The target is a TonB C-terminal domain-containing protein from Alphaproteobacteria.

Target sequence: MGTAPNGEPLYAAEWYREPEEAMMRAYLSTSRGPGWGLIACRTAPDYRVEDCVALAEYPEGSQINRSVLAAAWEFRVRPPRRGGRLMVGSWVRIRIDYGLGRH

Starting minibinder: GKTVYVFVINTGDGRLMFVLFEVPADVELDEDDFDEMEAEAEEIAEEMGFDLSETPYKVNLLAFDEDGNLIYRRYREKEPQ

This is the structural model for those sequences.
Amino acid sequence: MGTAPNGEPLYAAEWYREPEEAMMRAYLSTSRGPGWGLIACRTAPDYRVEDCVALAEYPEGSQINRSVLAAAWEFRVRPPRRGGRLMVGSWVRIRIDYGLGRH
Amino acid sequence: GKTVYVFVINTGDGRLMFVLFEVPADVELDEDDFDEMEAEAEEIAEEMGFDLSETPYKVNLLAFDEDGNLIYRRYREKEPQ
Repeated sequence: MGTAPNGEPLYAAEWYREPEEAMMRAYLSTSRGPGWGLIACRTAPDYRVEDCVALAEYPEGSQINRSVLAAAWEFRVRPPRRGGRLMVGSWVRIRIDYGLGRH
Repeated sequence: GKTVYVFVINTGDGRLMFVLFEVPADVELDEDDFDEMEAEAEEIAEEMGFDLSETPYKVNLLAFDEDGNLIYRRYREKEPQ
């Protein structure tokens, strides 16, 4: 899928615990949406992530990734597995999308 | 004021889709309305590239009043569309 900043594989994250919606609403702004942000993070003990960096966002220049990075301390993801073992320290990608309903 | 309804779609692959609806606070909605909004949120997610057709996924609905207080929540596990 992609390459981490350290040259290792970048895996799709698996949520251990989804971020709380109230907090995500506070970080995400509808004034810049709809759109998405994509970041890479290094997995850490206790399902945390560290060293997150922005990879891409849409709309380009929307600053969605500033919001996603600010919220990343709340993210809890399962580290990638190899042979059934959790590879703490491996890198994952996380994507947050948001859209506006009209109903 | 407005009531904000947030649908959060989780496909389990490191993506979360948040779909926000702002509804006048004096409009009362029921479960049929929430089902219609959920379907719209799923359509929006698919338009943005989510694939809801292959694996089970989760949908959380939360509603916040004009002061930001959580006033409603609903959780569903969904089979592929």

All structures and binding effects here are computed predictions, untested by experiment.

Problem: How does the binder fare with F to E at position 18, L to E at 20 and M to E at 48?

Solution: It underperforms in silico, with no reliable pose. The swaps probably put charge where nonpolar packing is needed, as between binder F18 and target M24, L28 and I96.

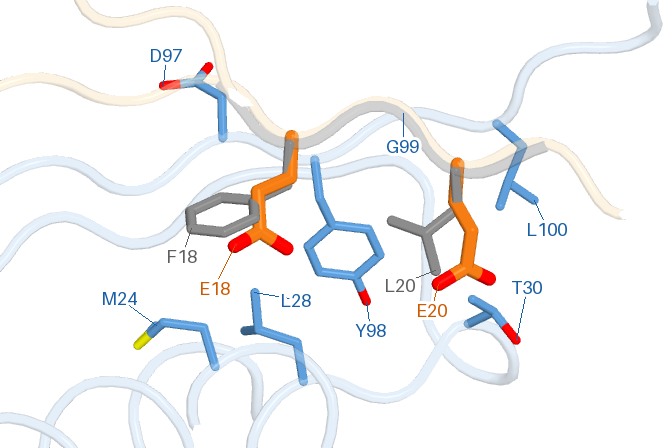
Swaps to E at 18 and 20, overlaid on the parent pose near target M24, L28 and Y98, with old side chains gray, new ones orange and target residues blue. Only one of the repeated predictions is pictured each time, with dashes for its possible hydrogen bonds; only those that persist from model to model count as bonds in the text.

Problem: What follows from M to F at position 17 and V to H at 19?

Solution: Predicted binding drops sharply, and the pose becomes uncertain. Binder M17 lay against target D97 and Y98, so bulkier rings may disturb the strand pairing there.

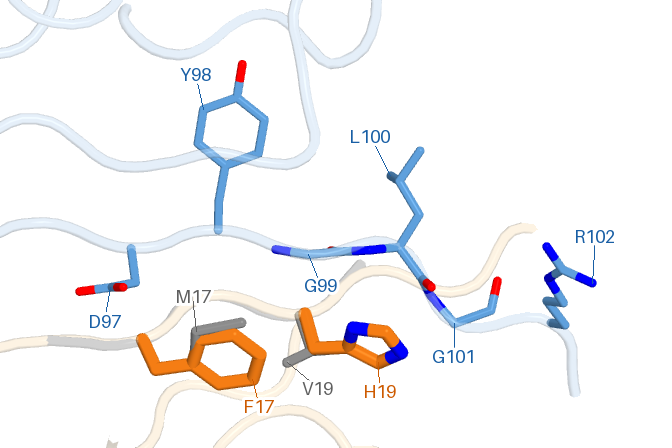
Swaps to F at 17 and H at 19, overlaid on the parent pose beside target D97 through R102.

Problem: What about M to K at position 17, L to H at 20 and M to Y at 37?

Solution: A much weaker binder is expected. It cannot be placed reliably, though charge replacing binder M17 beside target Y98 may contribute.

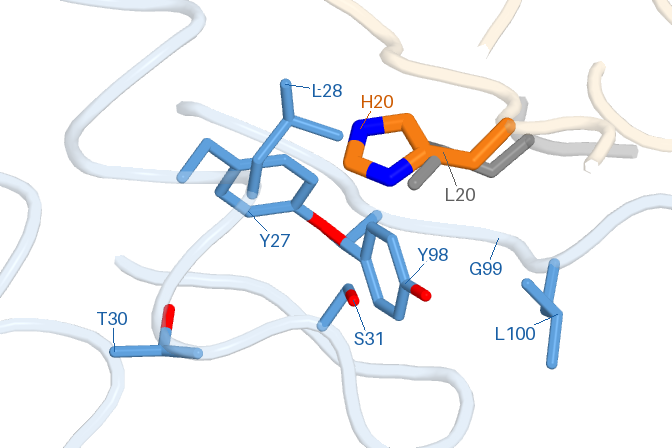
L to H at 20, near target Y27, L28 and G99.

Problem: How do L to F at positions 16 and 20 and M to L at 37 perform?

Solution: They are predicted to diminish binding, leaving no dependable pose. A ring may fit poorly where binder L16 nestled among target W15, P19 and I96.

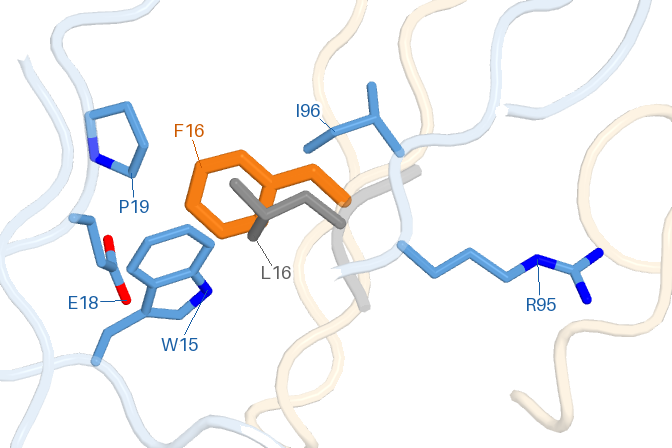
L to F at 16, near target W15, P19 and I96.

Problem: What comes of R to Q at position 15, M to L at 17 and F to E at 18?

Solution: The mutant greatly underperforms in silico. Its placement is unresolved, but losing binder R15's salt bridge to target D97 and binder F18's hydrophobic packing plausibly hurts.

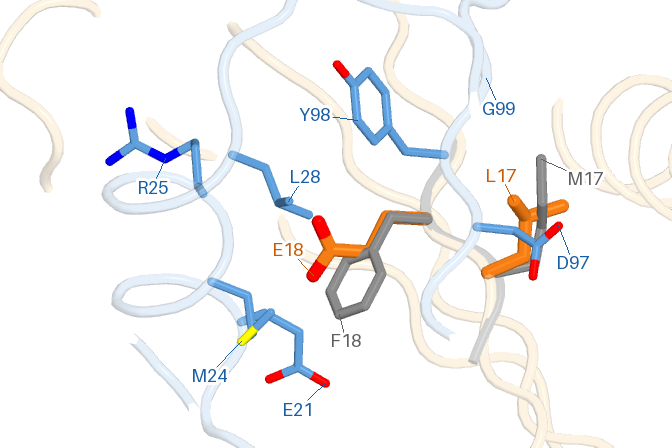
Swaps to E at 18 and L at 17, overlaid on the parent pose near target M24, L28 and D97.

Problem: What do M to F at position 48 and Y to R at 72 do?

Solution: They are predicted to boost binding greatly, and this mutant becomes the parent sequence. On the binder's helix, M48 touched target G35 and Y98, whereas F48 covers target D97 through G99. The ring may reinforce the strand pairing. Binder position 72 makes no lasting contact either way, but neither swap is tested alone.

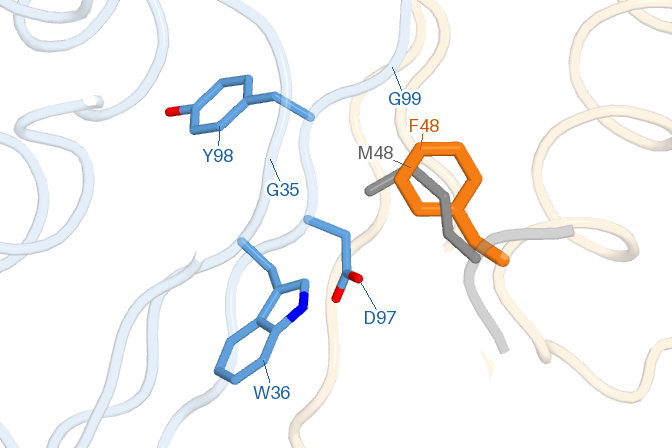
M to F at 48, near target G35 and D97 through G99.

Problem: How do V to N at position 8, L to Y at 16 and I to E at 44 fare?

Solution: They are predicted to be strongly deleterious. Binder Y16 reaches target M24, but binder positions 14 and 16 lose backbone hydrogen bonds to target R95, suggesting that the ring pries the strands apart.

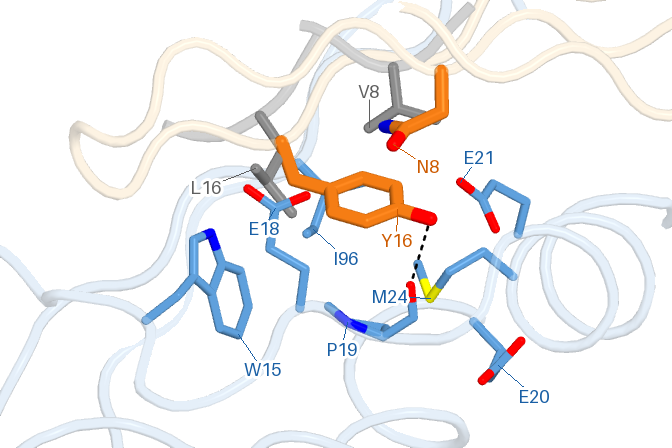
Swaps to Y at 16 and N at 8, near target W15, P19 and E21.

Problem: What about V to S at position 8 and F to I at 18?

Solution: A weaker binder is expected. Binder S8 hydrogen-bonds to target E21, but I18 lacks the old ring's packing against target M23, I96 and Y98, probably the greater effect.

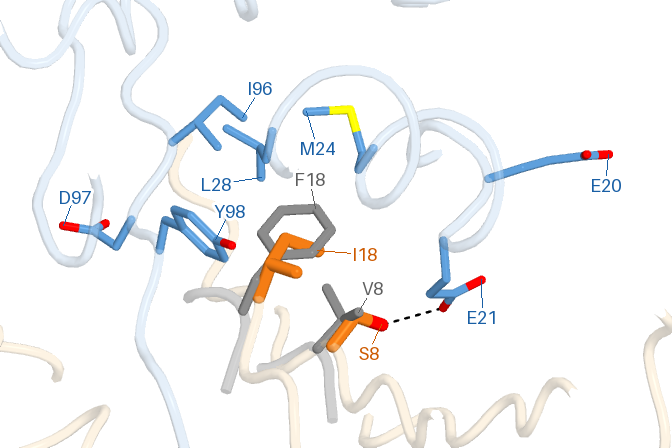
Swaps to I at 18 and S at 8, near target E21, M24 and I96.

Problem: What results from F to Y at position 18 and E to V at 40?

Solution: The pair underperforms in silico. Binder Y18 loses contact with target M23 and Y98, perhaps because its hydroxyl suits that nonpolar patch poorly. Valine also cannot replace the glutamate's hydrogen bond to the target R102 backbone.

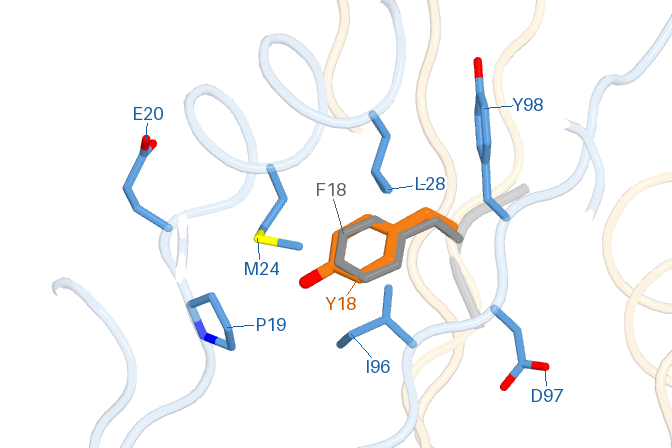
F to Y at 18, near target M24, L28 and I96.

Problem: How do F to L at position 21, E to Q at 22 and I to L at 44 perform?

Solution: They are predicted to diminish binding sharply. Binder L21 still meets target G101 and H103, so local contacts explain little, although binder V8 and F18 shift from target E20 to E21.

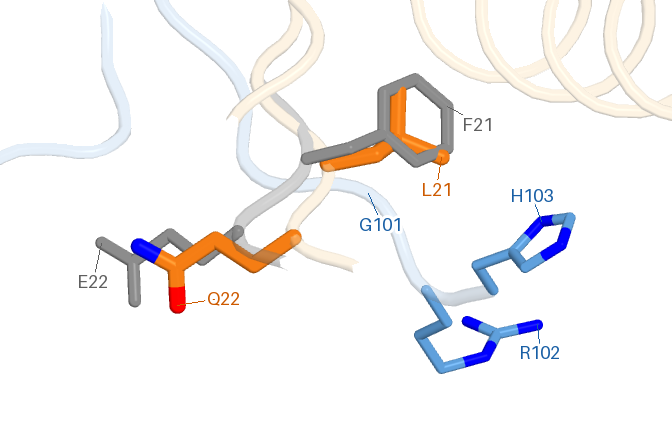
Swaps to L at 21 and Q at 22, beside target G101 through H103.

Problem: What follows from D to E at position 13, G to A at 14 and F to Y at 50?

Solution: These loop swaps are predicted to be beneficial and enter the parent sequence. Binder E13 gains a backbone hydrogen bond to target W15, and A14 adds packing there. Binder Y50 still rests on target D97 and now hydrogen-bonds to it. Any of these may help.

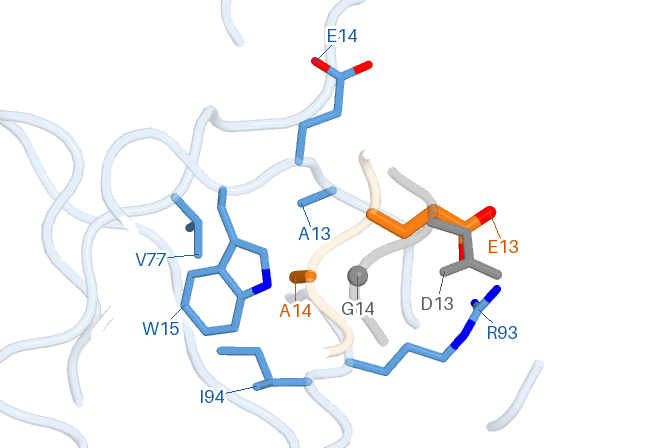
Swaps to A at 14 and E at 13, near target A13 and W15.

Problem: What do N to S at position 10, L to I at 16 and L to V at 20 do?

Solution: The mutant outperforms in silico and becomes the parent sequence. Binder S10 and V20 preserve their predecessors' contacts, while I16 trades target P19 for I96. Beta-branched isoleucine and valine favor strands and may steady the pairing. Binder E22 also gains a salt bridge to target R32.

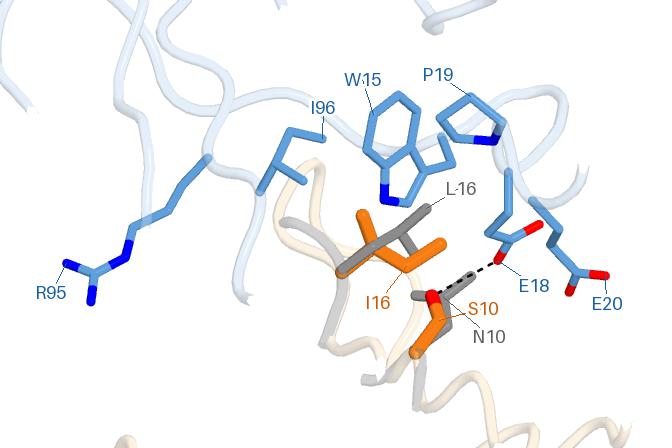
Swaps to I at 16 and S at 10, near target W15, E18 and I96.

Problem: What about V to N at position 8 and R to D at 15?

Solution: Predicted binding declines. Binder D15 removes a like-charge pairing with target R95 but forfeits the salt bridge to target D97, possibly a poor trade. Binder N8 still touches target E20.

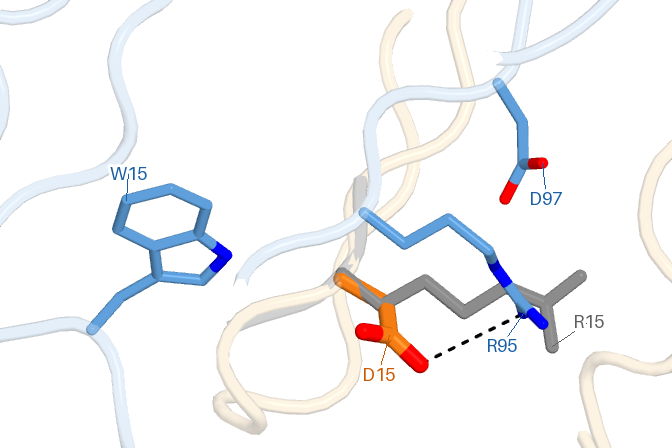
R to D at 15, near target W15, R95 and D97.

Problem: How do E to K at position 13 and E to D at 22 and 40 fare?

Solution: They are predicted to be roughly neutral and are not kept. Hydrogen bonds to target W15 and R102 persist while salt bridges to target R32 and R102 disappear, suggesting those bridges matter little.

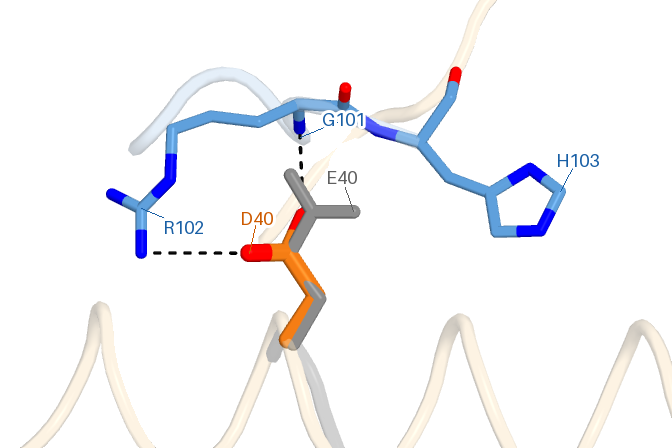
E to D at 40, beside target G101 through H103.

Problem: What comes of A to R at position 14, F to E at 18 and N to F at 60?

Solution: A far weaker binder is expected. Binder R14 approaches the like-charged target R93, binder E18 loses target I96, and binder F60 cannot hydrogen-bond to target E20. All three may contribute.

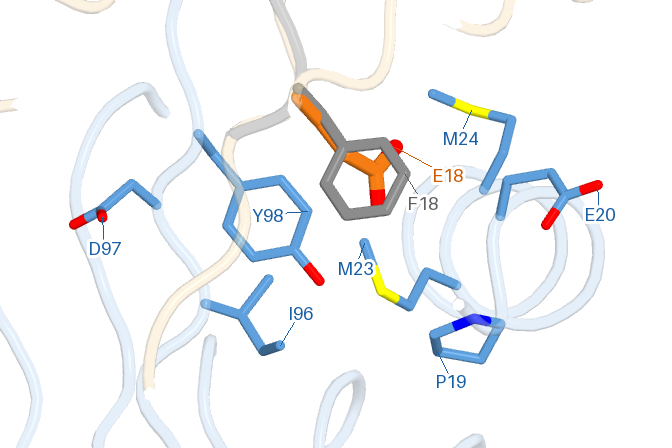
F to E at 18, near target M23, M24 and I96.

Problem: What results from V to F at position 20, M to Y at 37 and K to N at 58?

Solution: The combination is predicted to be deleterious. Binder F20 leaves target M24 and Y27 for R25, L28 and Y98, perhaps displacing the target helix. Binder N58 replaces a salt bridge to target E18 with a hydrogen bond.

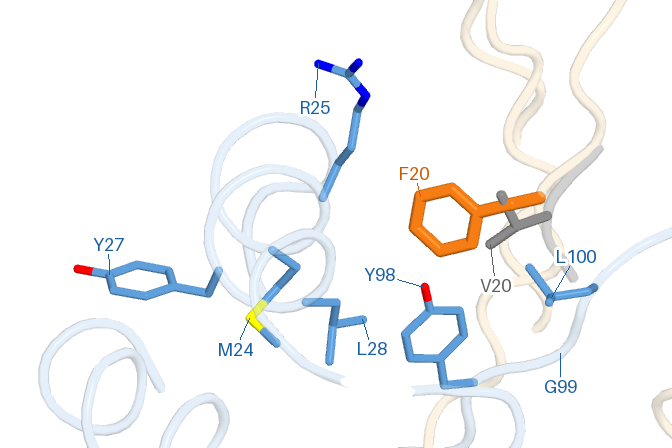
V to F at 20, near target M24, Y27 and L28.

Problem: How do S to M at position 10, G to R at 12 and V to Q at 19 perform?

Solution: They greatly underperform in silico, despite new contacts with target E14 and L100. Losing binder S10's hydrogen bond to target E18 and rearranging the packing on the target helix may outweigh those gains.

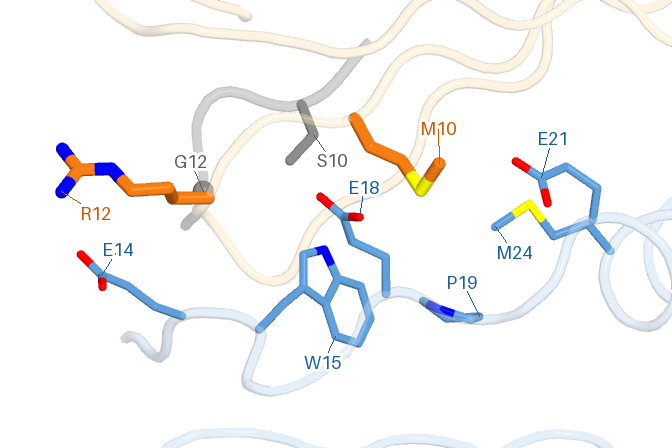
Swaps to R at 12 and M at 10, near target E14, W15 and E18.

Problem: What about E to P at position 36, M to S at 37 and F to G at 64?

Solution: Predicted binding falls steeply. Binder G64 loses the ring's contacts with target M24 and L28, and S37 no longer reaches target H103. Proline may also disrupt the binder's helix.

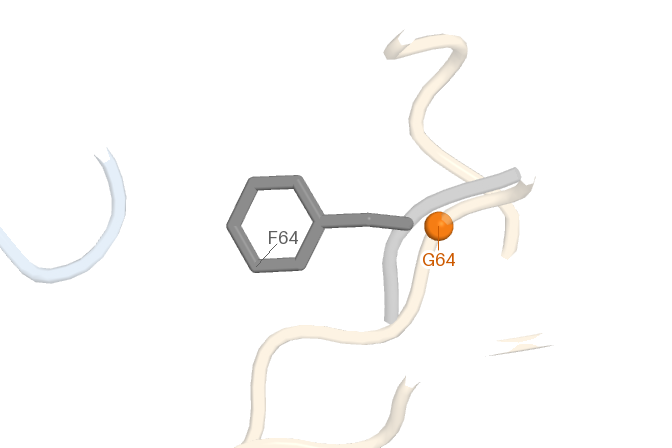
F to G at 64, with the parent binder overlaid on the new pose.

The best design overall carries S10, E13, A14, I16, V20, F48, Y50 and R72, and is expected to bind much more strongly than the starting minibinder.

Its sequence: GKTVYVFVISTGEARIMFVVFEVPADVELDEDDFDEMEAEAEEIAEEFGYDLSETPYKVNLLAFDEDGNLIRRRYREKEPQ

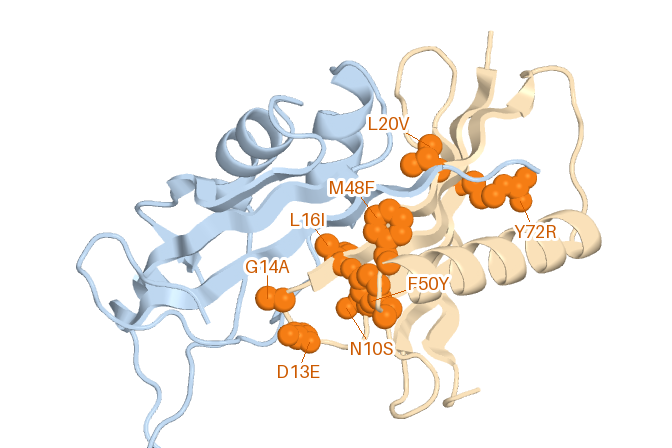
The final complex, with the target pale blue, the binder pale orange and side chains changed from the start as orange spheres.

The predictions favor a binder whose positions 14 to 20 pair backbone to backbone with target R95 through G101. Along that stretch they favor alanine at 14, arginine at 15 for target D97, aliphatic residues at 16 and 20, and phenylalanine at 18 against target M23, M24, I96 and Y98. Around it, binder F48 and Y50 cover the target strand, binder F64 meets target M24 and L28, and a small hydrogen-bonding residue at binder position 10 engages target E18.

Because swaps come in groups, individual preferences remain inferences. The predictions disfavor replacing binder F18, especially with charge, placing rings at 16 or 20, making 8 or 19 polar, and stripping away the side chain at 64.